Mutating a nanobody against an HPt domain-containing protein

The target is an HPt domain-containing protein from Planctomycetota: MNAKSDMSKLSSEQRQRFASAIERVGDDEDILIVLAEMASEDAPVLMKKLEGEISNGFFDAAAQTAHALKGLLSTFETGEPVEGLQSLIDSARQGDEKETTQLFNSLKPELLNLVDLVSQLP

The starting binder is a nanobody, numbered sequentially along its chain: DVQLVESGGGLVQAGGSLRLSCAASGFTFDDVFDYWGRQAPGKGREWVSGIMWAGGTKAYASSVKGRFTISRDNAKNTLYLQMNNLKPEDTALYYCARFTYDDDDDGIEIEIHWGQGTQVTVSS

Here is the predicted structure of the unmutated complex.
């Protein structure tokens, strides 16, 4: 039925992958879809900003950006790689250049994969 | 204790405007997402507009786009909905919701906090 296409747009695979996220938003797939649309706009911008801040040694700013990214993505995933952003935040707050860079490089591919999955939601 | 309190509802003629407020208090968690929903008599809940904490991206239901504007004043911990060019079909109980997260020993938890709502009635 076309009138319910937004609620029915999630594939079986997507519904399974994001089952916990759907539950966290009160079993409201329409809300999850809205959040995914908004996150798909914001997350790539935050990822690029975070990478630049780490590369330029702006570790206090990097901690703030990583915290924002963690909050934004936590709706969709509460485990890795989102959970690992806390270690990055802590390292950046200490000004630890080597560890912060290593943590970011380790997390980046997984974060990009998560953002891609979120962006595929209708 | 955590509380969301809406205000600004009332009776207005079609074509008029109202500004809703949602004041938040008692929060100790980080915000993720704030939104306005509404429920008209005899109908299910409908999301109206939302705003991301990170990045500030705003979204609107197609039925209100161009007429409603969501905004947020972080210093006052208050969410707003400016409603212009109101129509009788906008008549509903309007409520705000806030999604927060807490990262504790058991990992990240998302909590949804609800206001009680404020009535908007648009007469023709």

All structures and binding outcomes here are computed predictions, not measurements.

Would T57P, in CDR2, hurt the starting binder's grip on the target? Yes, it is predicted to weaken binding. The binder's T57 rests against target M38 and hydrogen-bonds to D42. Proline has no hydroxyl to offer and only grazes them, while binder D30 and M52 also lose contacts. The starting design remains the template, the best design so far, on which each step builds.

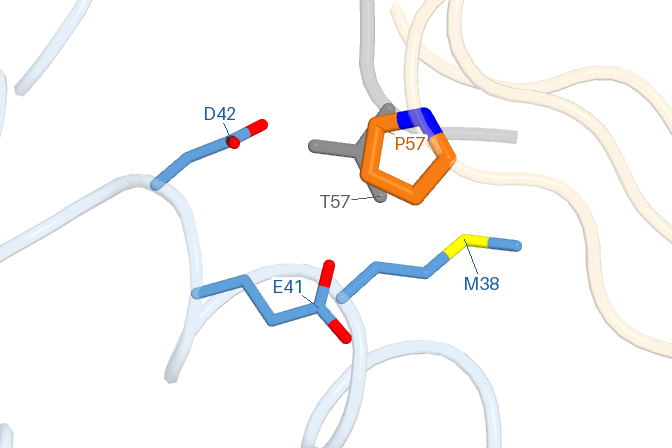
T57P beside target M38, E41 and D42, with the old side chain gray, the new one orange and target residues blue. Here and below, any dashes link polar atoms that lie close in one sampled model; a bond that most other predictions lack is treated as absent in the text.

Judge K58T/I108P, in CDR2 and CDR3: does binding drop? No, predicted binding holds steady. Either residue at 58 only brushes target M38. Proline at 108 keeps isoleucine's contact with target T78 but gives up K70 and S74. Binder Y101 picks up S74, which may compensate. Neither mutation is kept from this step.

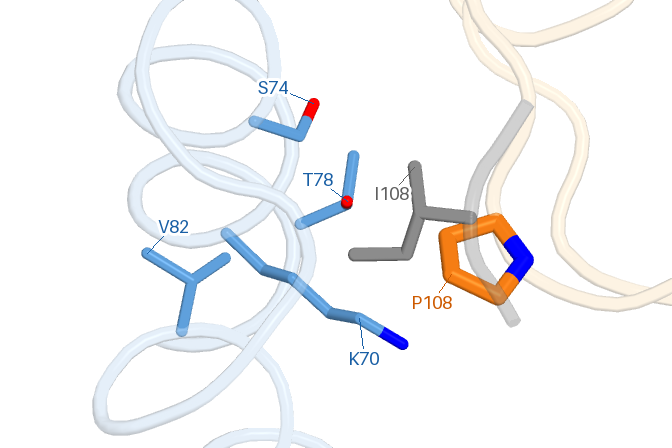
I108P with target K70, S74, T78 and V82.

Is the nanobody a worse binder after G55L, in CDR2, than the template is? No, it is predicted to bind far better. Glycine, lacking a side chain, scarcely reaches target D42, whereas leucine lies against D42, V45 and L46 on a target helix. Covering the two hydrophobic residues probably explains the gain. G55L joins the template.

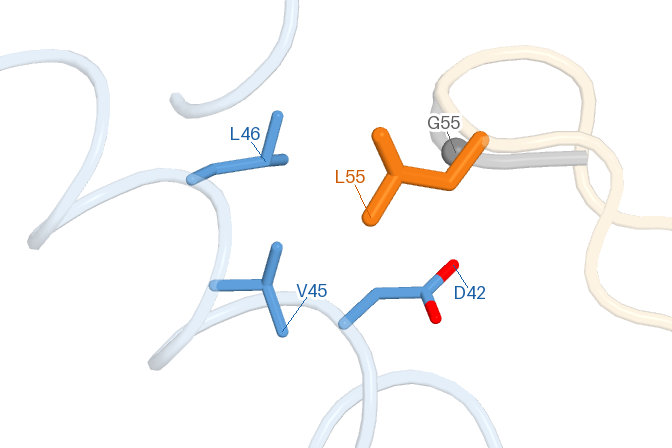
G55L with target D42, V45 and L46.

Does the CDR1 variant V32I bind better or worse than the template? Neither, the prediction is about the same. Both side chains sit against target G71, and the extra carbon finds no new partner. The template keeps valine.

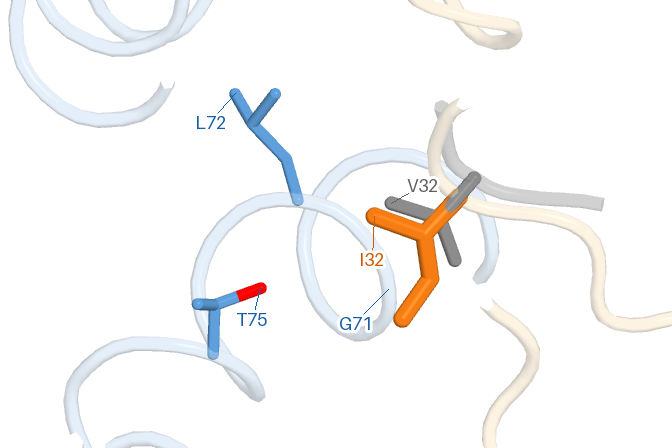
V32I with target G71, L72 and T75.

How is binding affected by D30Q/T57Y, in CDR1 and CDR2? Negatively, and the predicted loss is large. Glutamine at 30 drops aspartate's hydrogen bond to target H67. Tyrosine at 57 touches target M38 and E41 but forfeits threonine's bond to D42. Either missing bond could be responsible, and both mutations are discarded.

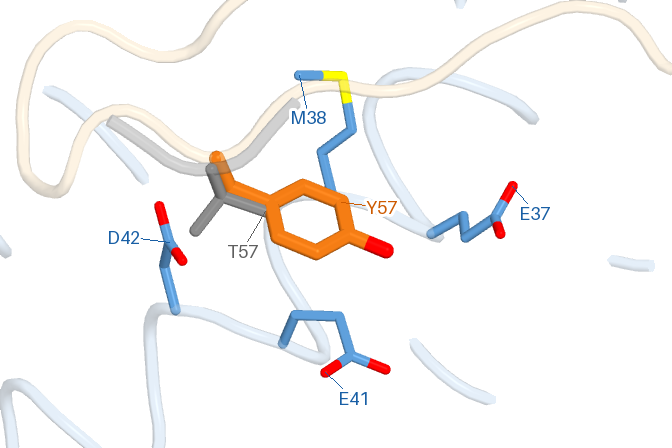
T57Y with target E37, M38, E41 and D42.

In what direction, if any, would F33W/M52Y, in CDR1 and CDR2, move binding? Sharply downward, by prediction. Tryptophan at 33 retains phenylalanine's contacts with target L35 and M38, adding A39, L72 and a hydrogen bond to T75. Tyrosine at 52 keeps target L72 but loses M38. The contacts alone don't explain so large a fall, though two bigger side chains may crowd one patch. The template stands.

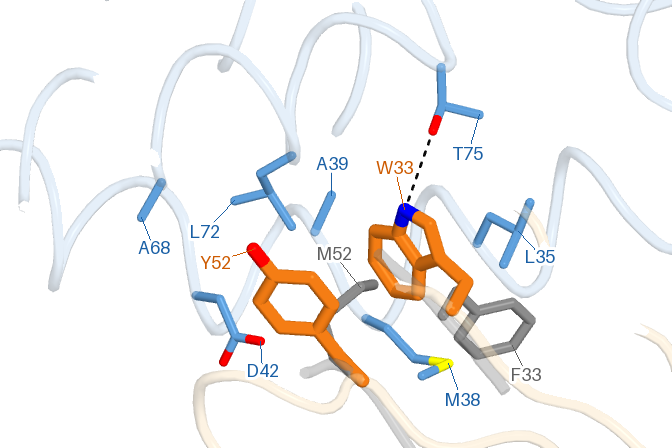
F33W/M52Y with target L35, M38, A39, D42, A68, L72 and T75.

Would G107K, in CDR3, loosen the binder's hold? No, binding is expected to hold steady. Glycine only skims target E83, and lysine makes no lasting target contact, so its positive charge finds no partner there. It is not adopted.

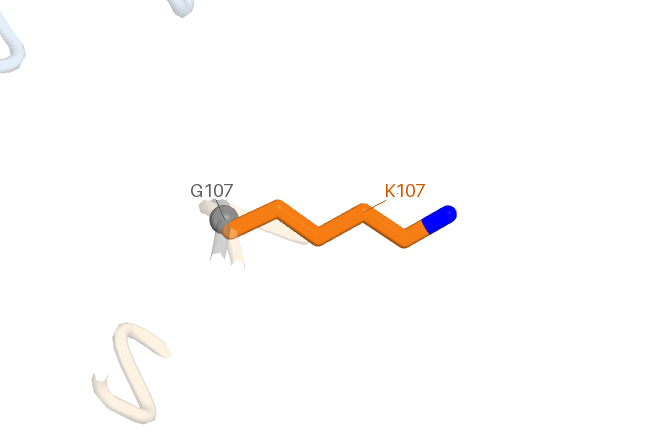
G107K, with no target residue close enough to draw.

Consider A54Y/L55Y, both in CDR2: does binding drop? Yes, predicted binding drops steeply. Tyrosine at 54 presses on target A68, which alanine hardly reaches, and tyrosine at 55 meets leucine's partners, target D42, V45 and L46. No lost contact accounts for this, but adjacent rings may be too bulky for the site. The template keeps A54 and L55.

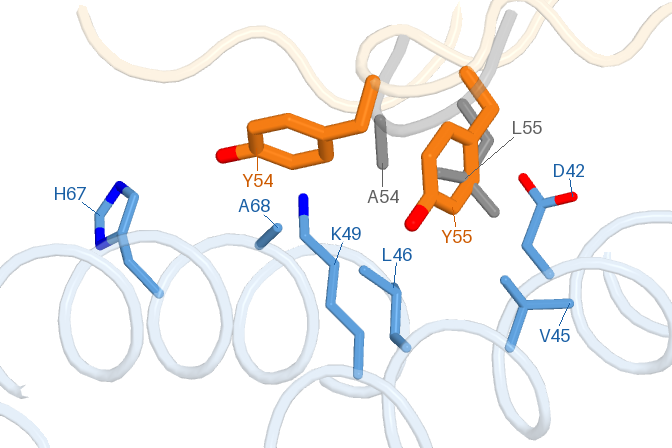
A54Y/L55Y with target D42, V45, L46, K49, H67 and A68.

Is the binder worse than the template after L55F/Y101V, in CDR2 and CDR3? Yes, it is predicted to bind worse. Phenylalanine preserves the contacts at 55. Binder Y101 spans target H67, K70, G71 and S74, whereas valine reaches only G71, and framework W47 also parts from target I31. Losing the broad ring is a plausible cause, although this step cannot separate the mutations. Both are dropped.

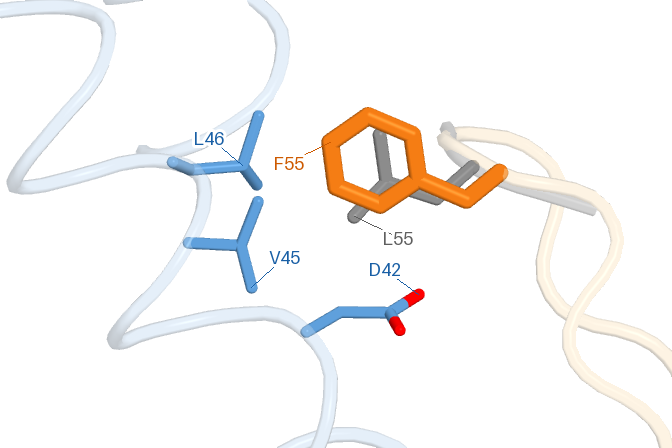
L55F with target D42, V45 and L46.

Does V32I/Y101W, in CDR1 and CDR3, bind better or worse than the template? Better; modelled binding improves. Isoleucine at 32 sits more loosely on target G71 than valine does. Tryptophan at 101 covers target H67, K70 and G71, giving up S74. Since V32I alone changes little, the gain probably comes from the larger ring, perhaps helped by isoleucine. Both enter the template.

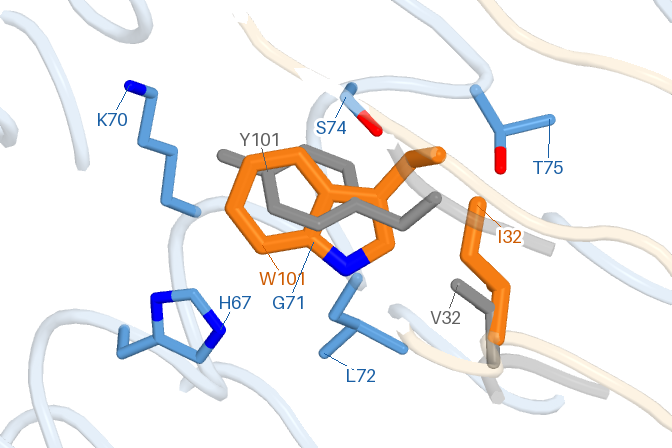
V32I/Y101W with target H67, K70, G71, L72, S74 and T75.

How is binding affected by D30E, in CDR1? Hardly at all, in the prediction. Glutamate is longer than aspartate but offers the same carboxylate and keeps the hydrogen bond to target H67. Binder I32 gains contact with target T75 without evident benefit. D30 stays.

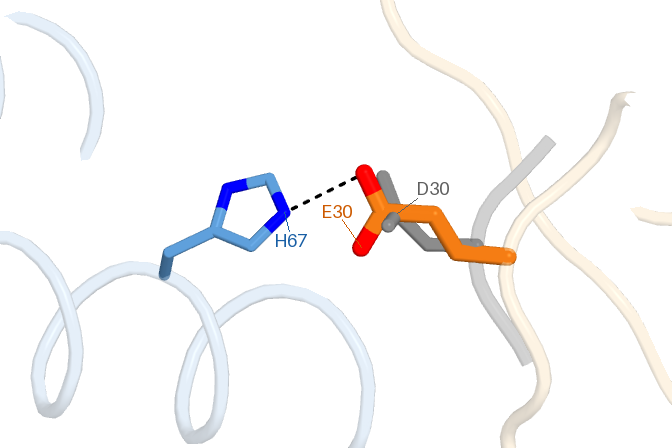
D30E with target H67.

Which way, if any, would L55I/I112E, in CDR2 and CDR3, move binding? Neither way; computed binding stays put. Isoleucine at 55, aliphatic like leucine, still covers target D42, V45 and L46. Glutamate at 112 largely lets go of target V25, suggesting that this contact is dispensable, unless the two effects cancel. The template is unchanged.

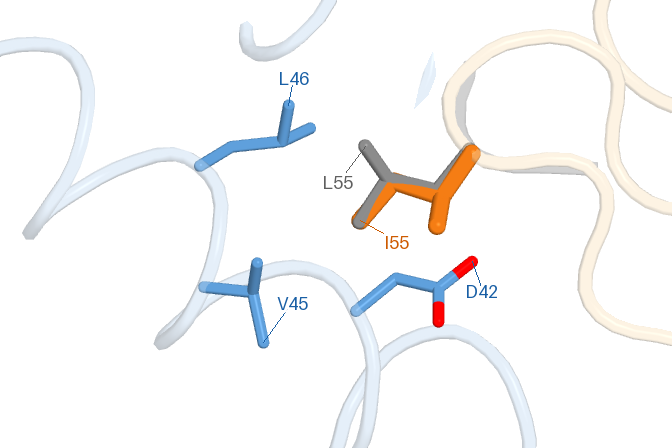
L55I with target D42, V45 and L46.

Would M52S/K58T, both in CDR2, hurt the binder's grip? No, it is predicted to improve it. Serine at 52 gives up methionine's contacts with target L35 and L72, keeps M38 and adds a hydrogen bond to D42. Binder I32 and F33 now settle against L72, perhaps using the vacated room. Position 58 still only brushes target M38, so serine seems the likelier contributor, though it is not tested alone. Both are carried forward.

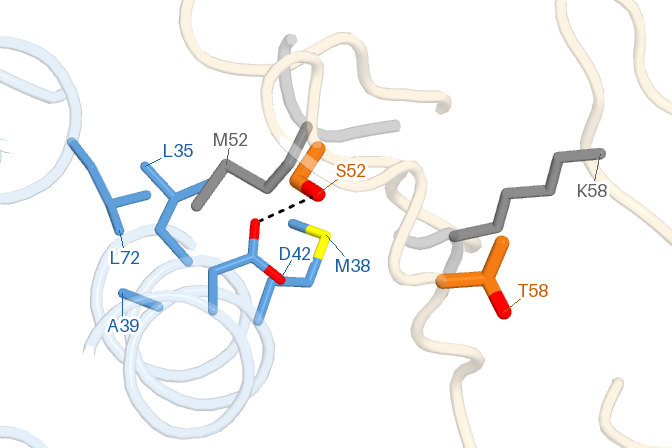
M52S/K58T with target L35, M38, A39, D42 and L72.

Judge T57K, in CDR2: does binding drop? Yes, it is predicted to fall a long way. Lysine lies beside target E41 and D42 but forms no salt bridge with either, and threonine's hydrogen bond to D42 and contact with M38 are gone. An opposite charge apparently cannot replace a short, well-placed hydroxyl. T57 stays.

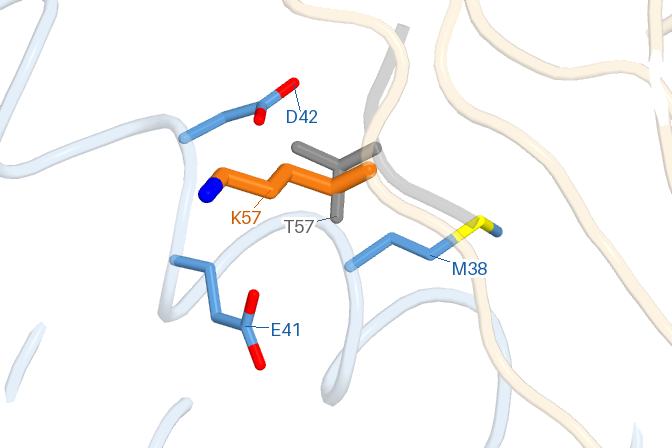
T57K with target M38, E41 and D42.

Is the binder worse than the template after T58L, in CDR2? No, it is expected to bind about the same. Threonine only grazes target M38 and leucine has no stable target contact, which fits a position at the edge of the interface. The template keeps T58.

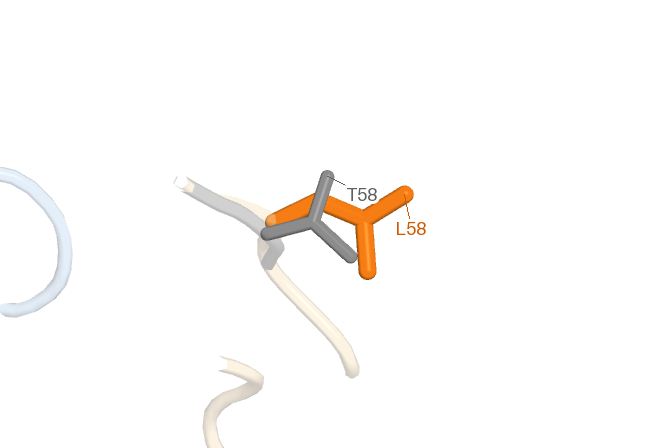
T58L, with no target residue close enough to draw.

The best design overall carries V32I/M52S/G55L/K58T/Y101W and is predicted to bind far better than the start, with a confidently modelled interface: DVQLVESGGGLVQAGGSLRLSCAASGFTFDDIFDYWGRQAPGKGREWVSGISWALGTTAYASSVKGRFTISRDNAKNTLYLQMNNLKPEDTALYYCARFTWDDDDDGIEIEIHWGQGTQVTVSS

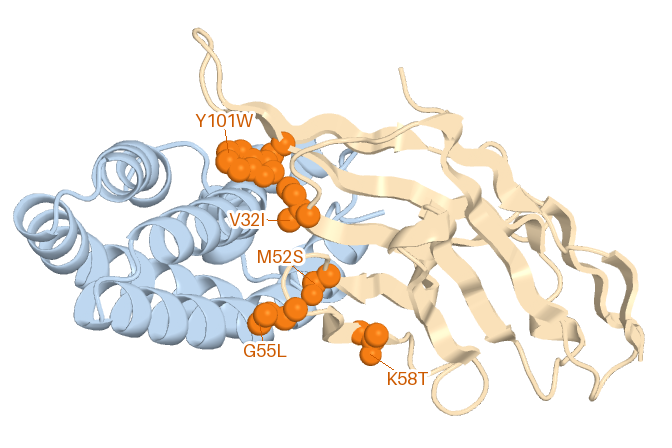
The final complex, with the target pale blue, the binder pale orange and side chains that differ from the start as orange spheres.

What does this target want from a binder? In CDR2, the predictions favor a branched aliphatic side chain at 55 to cover target V45 and L46, the clearest single gain. They also favor small hydroxyl-bearing residues at 57 and probably 52, both hydrogen-bonding to target D42. Elsewhere, the favored designs place a broad aromatic ring at 101 over target H67, K70 and G71, and an acidic residue at 30 bonded to H67. Binder F33 rests on the hydrophobic patch around target L35 and M38, and binder D103 forms a salt bridge with target K70, though no step tests its worth.

Binder positions 58, 107, 108 and 112 appear to tolerate the mutations tried. The predictions argue against proline or lysine at 57 and, less certainly because the mutations come in pairs, against glutamine at 30, a small side chain at 101, or added aromatic bulk at 33, 52, 54, 55 and 57.